A binder for this site on an exonuclease domain-containing protein must reconcile two kinds of chemistry. Hydrophobic side chains, which favor being covered, lie among charges and backbone groups, which need new partners when water is displaced.

Target sequence: MQNYFLVVDTETSGLPKNWSAPYSSEKNWPYIVQIAWIIYDSSHQEIKRENHYIKNTGFTIDKAALKIHKITPEYLAVHGEDKEKVMLQFAADIEMYNPLVIGHFIELDYHMVNVELYRIGKENTFKNLVFFCTMKASAPYITNTVISHLKLDKFYTILFNEVPENMHSALSDALNTAKIFFHLLKTGAISLNTVYTQEHTFTLEKKEEKFSFKRILQELFNGR

Starting minibinder, 64 residues: MTDEEMREELEEILDKASEYITEEQFEEIERRIEKVNKENLKEIGQAFIDALGEPIFEYFIYKP

Predicted structure:
Amino acid sequence: MQNYFLVVDTETSGLPKNWSAPYSSEKNWPYIVQIAWIIYDSSHQEIKRENHYIKNTGFTIDKAALKIHKITPEYLAVHGEDKEKVMLQFAADIEMYNPLVIGHFIELDYHMVNVELYRIGKENTFKNLVFFCTMKASAPYITNTVISHLKLDKFYTILFNEVPENMHSALSDALNTAKIFFHLLKTGAISLNTVYTQEHTFTLEKKEEKFSFKRILQELFNGR
Amino acid sequence: MTDEEMREELEEILDKASEYITEEQFEEIERRIEKVNKENLKEIGQAFIDALGEPIFEYFIYKP
């Protein structure tokens, strides 16, 4: 029996260059510009919904990020909340509910939430939870041999035969991710055991590195 | 999925990711995308990974 579920999505100023860097590496880690999280109980009913834009403190937003989420510095100036206030609220919900955490491509949200918690002195709040990635769960639904997973809107469309609600925001993406996750549970495509055993690079010890496809190709083309 | 559909999707990914790669890498990937088919699609994916790293490439395919 899983008591609580938290579905999270973030929009960011950019992407980290080194995903293994310490969170103290300020130049490496971008900033959350929007965070949404939705909490569900053991009956899979929504009990809380949060959606927050975070005030810009002088960082730039990458052009690629802006094209995707369309959240401008001007919008953040008007609607952004204090980062510490938002992230403390998130940390309080994590502590209160101790949830299973779900996201589509959760690795990005994991790191971005953790770096913002690090920045406000709450660095251990998000590390000791169980995580589930709906992107990784899309693998059985692939119809070609080249891509290994599905983006959120494609996965949603395959499962529900309808276009996901077009809100272009962290809240809309979190809601669509939640619908996918609970559908997979309801239909038996995943079980809680499957959820608890999903592997993530951010929870594995670095000593056991997986075989690099890049290394094989470099050797072949370089004559090694 | 047709070769033209694959090409259009890969070009969109390349445009979105362009600020994370060098001009030389962009031009090489663009040349490969021009000739995309089902047989070389994995090699094109590897060219993206070589240029971006796997997490950034996966982000532009799967997250937005």
């Amino acid at each position: 029996m899983q008591n609580y579920f938290l579905v999270v999505d973030t929009e960011t100023s950019g992407l980290p260059k080194n995903w293994s860097a310490p969170y103290s590496s300020e130049k490496n880690w971008p900033y959350i510009v929007q965070i949404a999280w939705i909490i569900y109980d053991s009956s899979h009913q929504e009990i809380k919904r949060e959606n927050h834009y975070i005030k810009n403190t002088g960082f730039t937003i990458d052009k690629a990020a802006l094209k995707i989420h369309k959240i401008t510095p001007e919008y953040l100036a008007v609607h952004g909340e204090d980062k510490e206030k938002v992230m403390l609220q998130f940390a309080a919900d994590i502590e209160m509910y101790n949830p299973l955490v779900i996201g589509h491509f959760i690795e990005l949200d994991y790191h971005m939430v953790n770096v913002e918690l690090y920045r406000i002195g709450k660095e251990n709040t998000f590390k000791n939870l169980v995580f589930f990635c709906t992107m990784k769960a899309s693998a059985p639904y692939i119809t070609n041999t080249v891509i290994s997973h599905l983006k959120l809107d494609k996965f949603y469309t395959i499962l529900f035969n309808e276009v996901p609600e077009n809100m272009h925001s962290a809240l809309s993406d979190a809601l669509n991710t939640a619908k996918i996750f609970f559908h997979l549970l309801k239909t038996g495509a995943i079980s809680l055991n499957t959820v608890y055993t999903q592997e993530h690079t951010f929870t594995l010890e670095k000593k056991e590195e997986k075989f690099s496809f890049k290394r094989i190709l470099q050797e072949l083309f370089n004559g090694r | 999925m047709t070769d033209e559909e694959m090409r259009e999707e890969l070009e969109e990914i390349l445009d979105k990711a362009s600020e994370y790669i060098t001009e030389e890498q962009f031009e090489e990937i663009e040349r490969r995308i021009e000739k995309v088919n089902k047989e070389n699609l994995k090699e094109i994916g590897q060219a993206f990974i070589d240029a971006l790293g796997e997490p950034i490439f996966e982000y532009f395919i799967y997250k937005p």

All structures and binding outcomes here are computed predictions, not experimental measurements. Each step mutates the incumbent, the best binder so far, and is judged against it.

## Step 1: Tyr20 and Ile61

Here is the call for Tyr20→Leu with Ile61→Asn: predicted binding is sharply down. Tyr20 rests against target Leu15 and hydrogen-bonds to target Asp62, while Ile61 only grazes target Lys151. Leucine cannot supply that hydrogen bond, a plausible cost, but the variant has no reliable pose and either mutation could be responsible.

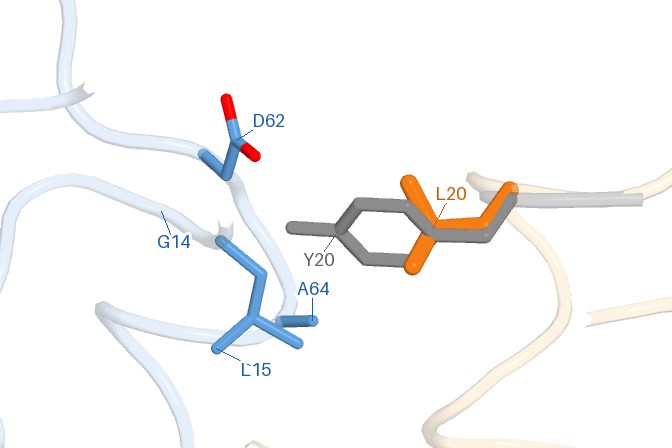
Tyr20→Leu laid onto the incumbent's pose near target Leu15 and Asp62, with the old side chain gray, the new one orange and target residues blue. Here and below, any dashes link polar atoms that lie close in one sampled model; only those that persist from model to model count as bonds in the text.

## Step 2: Lys16

In terms of binding, Lys16→Tyr is predicted to make the binder superior to the incumbent. The lysine, in helix 1, merely brushes target Ala64, whereas tyrosine lies against target Ala64, Lys67 and Ile68. A broad ring seems to cover this patch better, although binder Gln46 loses contact with target Phe213. Tyr16 is carried forward.

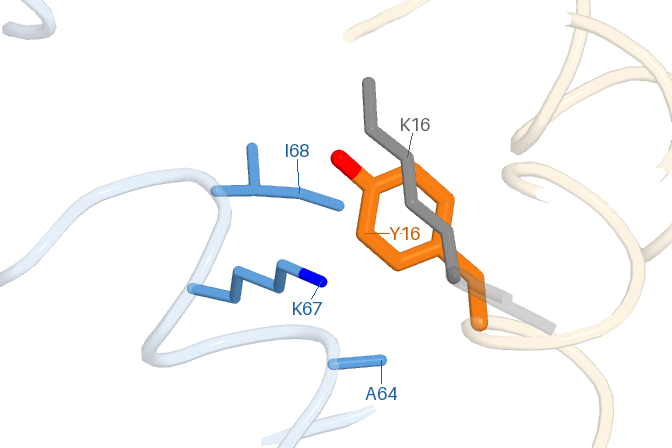
Lys16→Tyr beside target Ala64, Lys67 and Ile68.

## Step 3: Leu41, Ile56 and Phe60

With Leu41→Ala, Ile56→Glu and Phe60→Trp, the binder is expected to hold the target much more loosely. Ala41 still touches target Val146, Glu56 hydrogen-bonds to target Trp19, and Trp60 reaches target Ile68. However, binder Tyr16 loses target Ala64, and binder Tyr20 loses target Leu15. The bulkier ring may displace its neighbors, or a carboxylate may sit poorly against that leucine. The incumbent stays.

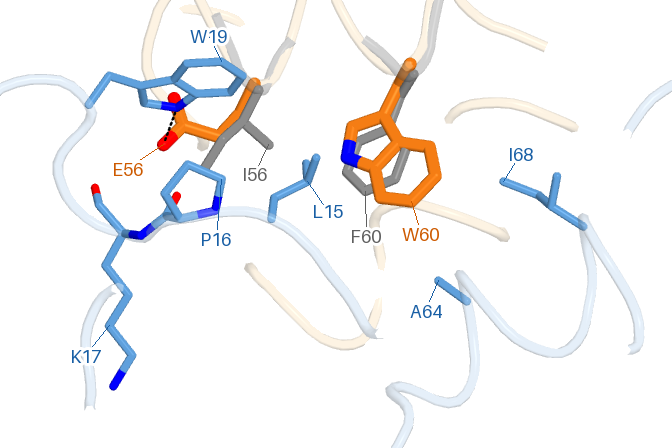
Ile56→Glu and Phe60→Trp near target Leu15, Trp19, Ala64 and Ile68.

## Step 4: Pro64

Pro64→Ala on this target: a predicted improvement. The binder's terminal residue keeps its contact with target Ile68 and gains a backbone hydrogen bond to target Lys151. Removing the proline ring probably frees the backbone to reach this partner. Ala64 is kept.

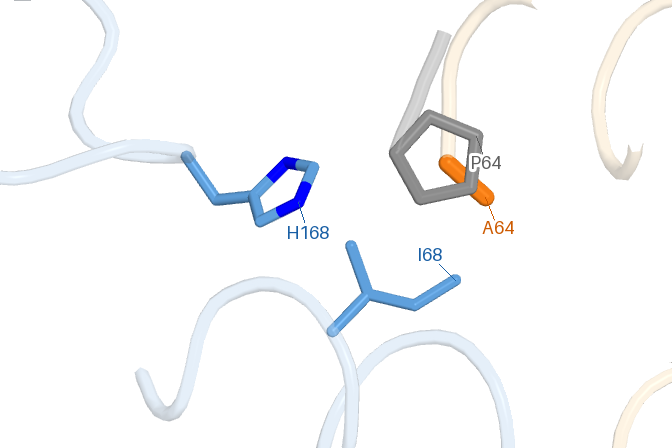
Pro64→Ala with target Ile68 and His168.

## Step 5: Lys42 and Pro55

The call for Lys42→Leu with Pro55→Arg is that modelled binding falls steeply. In the incumbent, Lys42 in helix 3 skims target Thr145, and Pro55 in helix 4 sits against target Trp19. The variant cannot be placed with confidence, and the old contacts do not explain so large a loss.

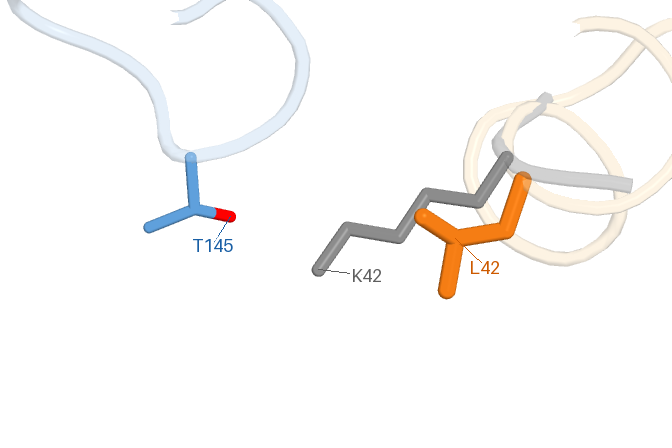
Lys42→Leu laid onto the incumbent's pose beside target Thr145.

## Step 6: Glu19 and Pro55

Glu19→Tyr with Pro55→Phe makes the binder far inferior to the incumbent in predicted binding. Despite the nearby negative charge of target Asp62, Glu19 hydrogen-bonds to the backbone of target Lys63 and Ala64. Tyrosine may forfeit those bonds, or phenylalanine may crowd target Trp19. No dependable pose emerges to distinguish these readings.

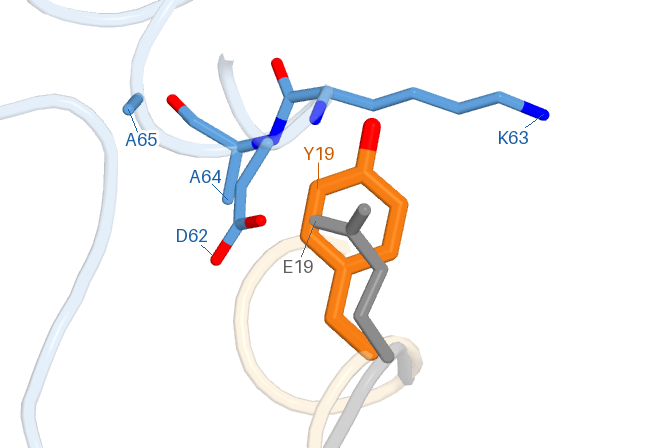
Glu19→Tyr overlaid on the incumbent's pose near target Asp62, Lys63 and Ala64.

## Step 7: Glu19, Tyr59 and Ala64

As for Glu19→Tyr, Tyr59→Leu and Ala64→Trp together, the prediction is much looser binding. Besides altering Glu19, this removes a ring that touches target Leu15, Ile68, Phe105 and Leu108, and adds bulk at the binder's terminus. Any of these could hurt, and the variant's placement is uncertain.

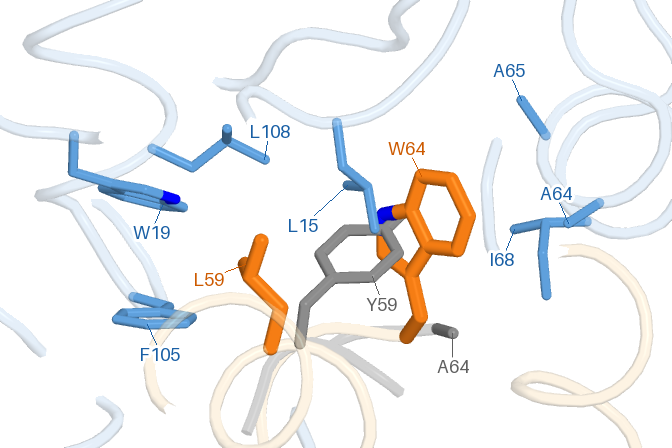
Ala64→Trp and Tyr59→Leu among target Leu15, Ile68, Phe105 and Leu108.

## Step 8: Ile56 and Ile61

Ile56→Thr with Ile61→Ala: an expected improvement. Thr56 stays against target Leu15 and exchanges packing on target Trp19 for a hydrogen bond. Ala61, like isoleucine, hardly reaches target Lys151. Binder Tyr62 gains a backbone hydrogen bond to target His104 and binder Lys63 meets target Leu108, while binder Tyr16 loses target Ala64.

Threonine offers the bond that Glu56 made without the charge, which may suit this partly hydrophobic spot, though neither mutation is tested alone. Both are carried forward.

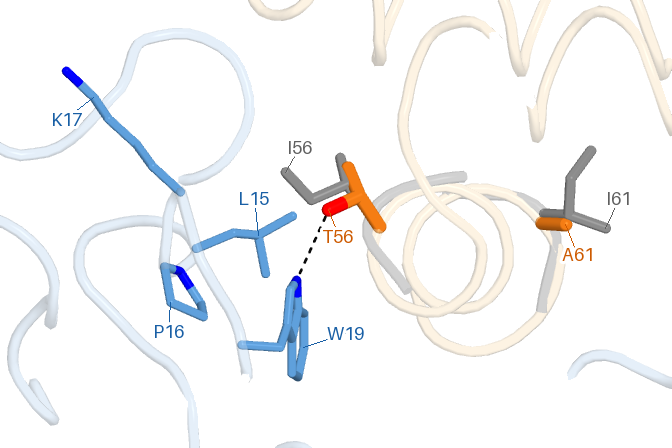
Ile56→Thr and Ile61→Ala, shown with target Leu15 and Trp19.

## Step 9: Pro55

Here is the call for Pro55→Arg alone: predicted binding is flat. Arginine retains contact with target Trp19 and adds a salt bridge to target Glu107, perhaps only repaying the cost of immobilizing a long, hydrated side chain. Proline stays. The loss in step 5 now points to Lys42→Leu, or to the combination.

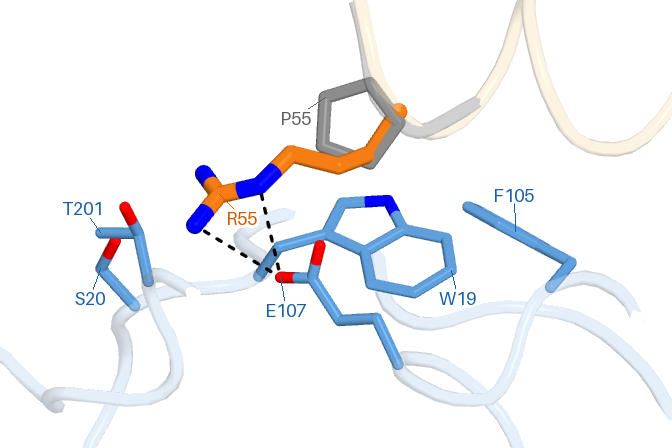
Pro55→Arg near target Trp19 and Glu107.

## Step 10: Asp15

In terms of modelled binding, Asp15→Glu leaves the binder on par with the incumbent. Either acid forms a salt bridge with target Lys67, so the extra methylene apparently adds little. Asp15 remains.

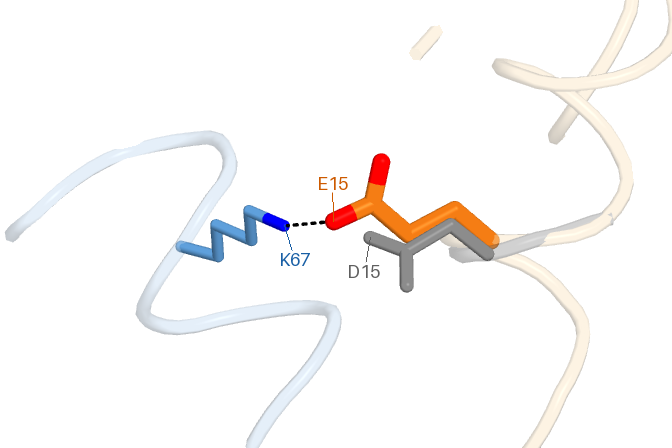
Asp15→Glu beside target Lys67.

## Step 11: Tyr16 and Phe60

With Tyr16→Glu and Phe60→Asp, the binder is predicted to bind far more loosely. Tyr16 covers target Lys67 and Ile68, and Phe60 covers target Leu15 and Ala64. The variant finds no convincing pose, plausibly because carboxylates are costly to bury against this largely nonpolar surface.

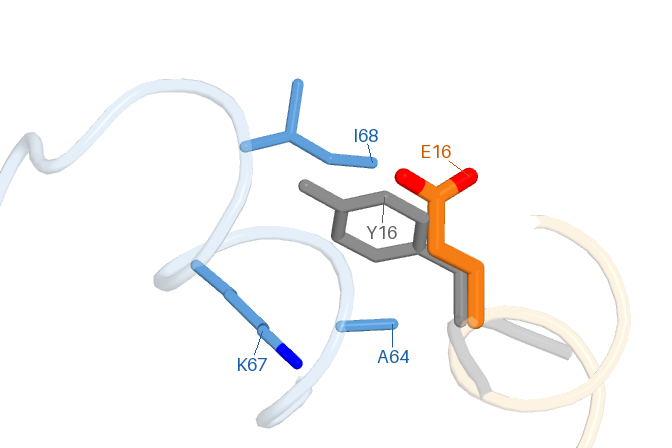
Tyr16→Glu laid onto the incumbent's pose near target Ala64, Lys67 and Ile68.

## Step 12: Lys63

Lys63→Trp on this target: a large predicted impairment. The binder's lysine forms salt bridges with target Asp9 and Asp109 and a hydrogen bond to the backbone of target His104. Tryptophan gives these up to lie against target His104, Leu152, His168 and Asp173. New packing apparently cannot compensate for leaving the aspartates without a positive partner.

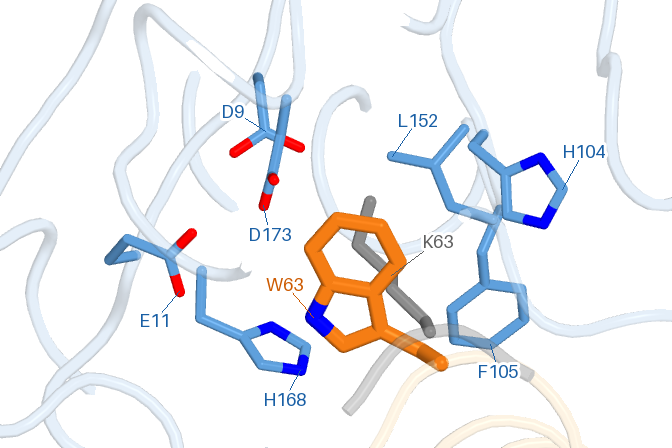
Lys63→Trp among target Asp9, His104, Leu152, His168 and Asp173.

## Step 13: Glu58

The call for Glu58→Ala is that computed binding is about level. Alanine removes a negative charge near target Glu107 and still touches target Phe105, but loses target Met135. Less repulsion and less packing may cancel. Glu58 is retained.

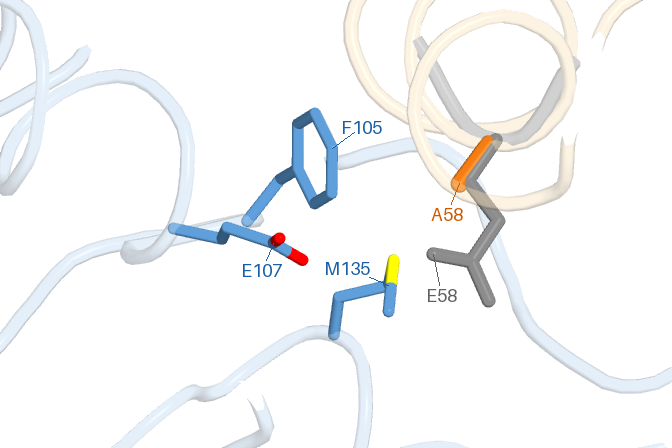
Glu58→Ala with target Phe105, Glu107 and Met135.

## Step 14: Glu9, Glu19 and Tyr62

Glu9→Arg, Glu19→Arg and Tyr62→Trp are expected to make the binder greatly inferior to the incumbent. Glu9 has no steady partner on the target, Glu19 bonds to the backbone of target Ala64, and Tyr62 nestles among target Met135, Ile147, His149 and Leu150. Arginine's side chain cannot accept that bond, and tryptophan may be too large, but without a trustworthy pose both ideas remain conjecture.

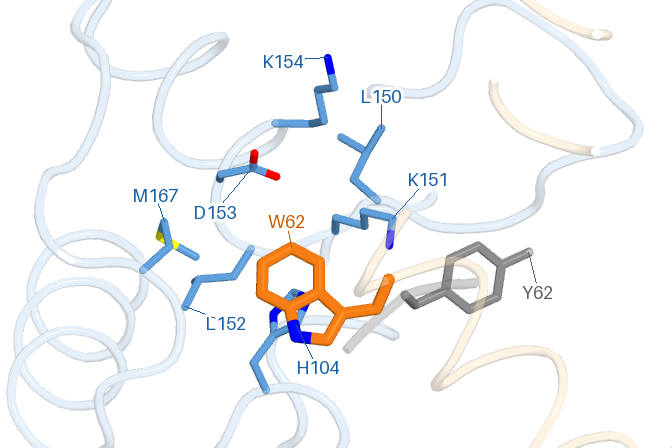
Tyr62→Trp overlaid on the incumbent's pose near target His104, Leu150 and Lys151.

## Step 15: Pro55, Tyr59 and Tyr62

As for Pro55→Tyr, Tyr59→Val and Tyr62→Asn, the modelled grip is much weaker. The mutations add a ring beside target Trp19 and remove those lying against target Phe105 and Met135. No clear binding mode results. Lost hydrophobic coverage is a reasonable explanation, though the effects cannot be separated.

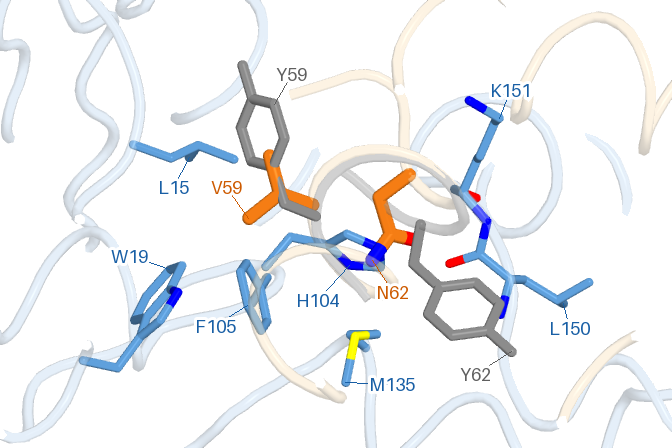
Tyr62→Asn and Tyr59→Val laid onto the incumbent's pose near target Leu15, Phe105 and Met135.

## Step 16: Tyr16, Tyr62 and Lys63

Tyr16→Ile, Tyr62→Phe and Lys63→Arg together: a predicted improvement. Arg63 preserves the salt bridges to target Asp9 and Asp109, and its guanidinium hydrogen-bonds to the backbone of target Thr10 and Phe105 as well as His104. Phe62 gives up a hydrogen bond to the backbone of target Ser148 and contact with target Leu150, but gains target Leu220.

Ile16 scarcely meets the target, and binder Asp15 loses its salt bridge, while binder Met6 and Glu9 engage target Val146 and Thr145, respectively. Arginine's richer bonding may outweigh the losses, but no mutation is isolated. All three are kept.

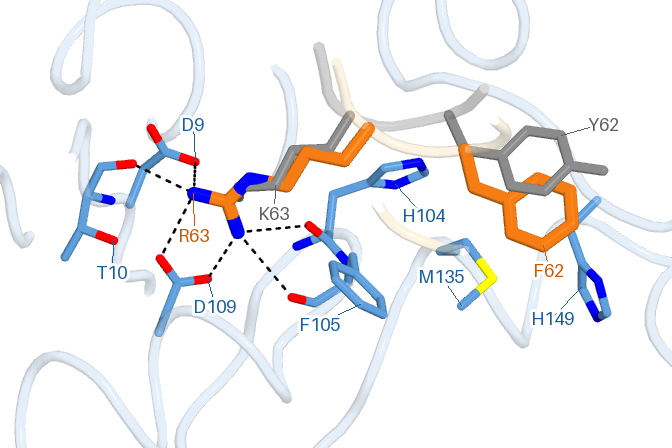
Tyr62→Phe and Lys63→Arg among target Asp9, Thr10, His104, Asp109 and Met135.

## What the target wants

The best design overall is: MTDEEMREELEEILDIASEYITEEQFEEIERRIEKVNKENLKEIGQAFIDALGEPTFEYFAFRA

It differs from the start at Ile16, Thr56, Ala61, Phe62, Arg63 and Ala64. Its predicted binding is far better, and its interface is modelled with confidence.

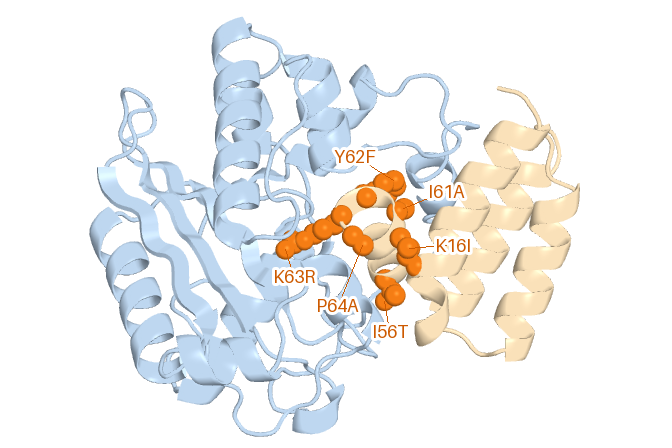
The final complex, with the target pale blue, the binder pale orange and side chains that differ from the start as orange spheres.

The predictions favor an interface centered on binder helix 4. Position 63 calls for a positive hydrogen-bond donor facing target Asp9 and Asp109. Around it, the best design has aromatic rings at 59, 60 and 62 over hydrophobic surface, a small neutral polar residue at 56 beside target Trp19, and alanine in place of proline at 64. In helix 1, it retains Glu19 and Tyr20 for hydrogen bonding, while the single mutations at 15, 55 and 58 make little difference.

The clearest thing to avoid is trading the charge at 63 for bulk. With less certainty, because the mutations come in groups, the predictions also disfavor acids at 16, 56 or 60, loss of the rings at 20, 59 or 62, replacement of Glu19 or Lys42, and tryptophan at 60, 62 or 64.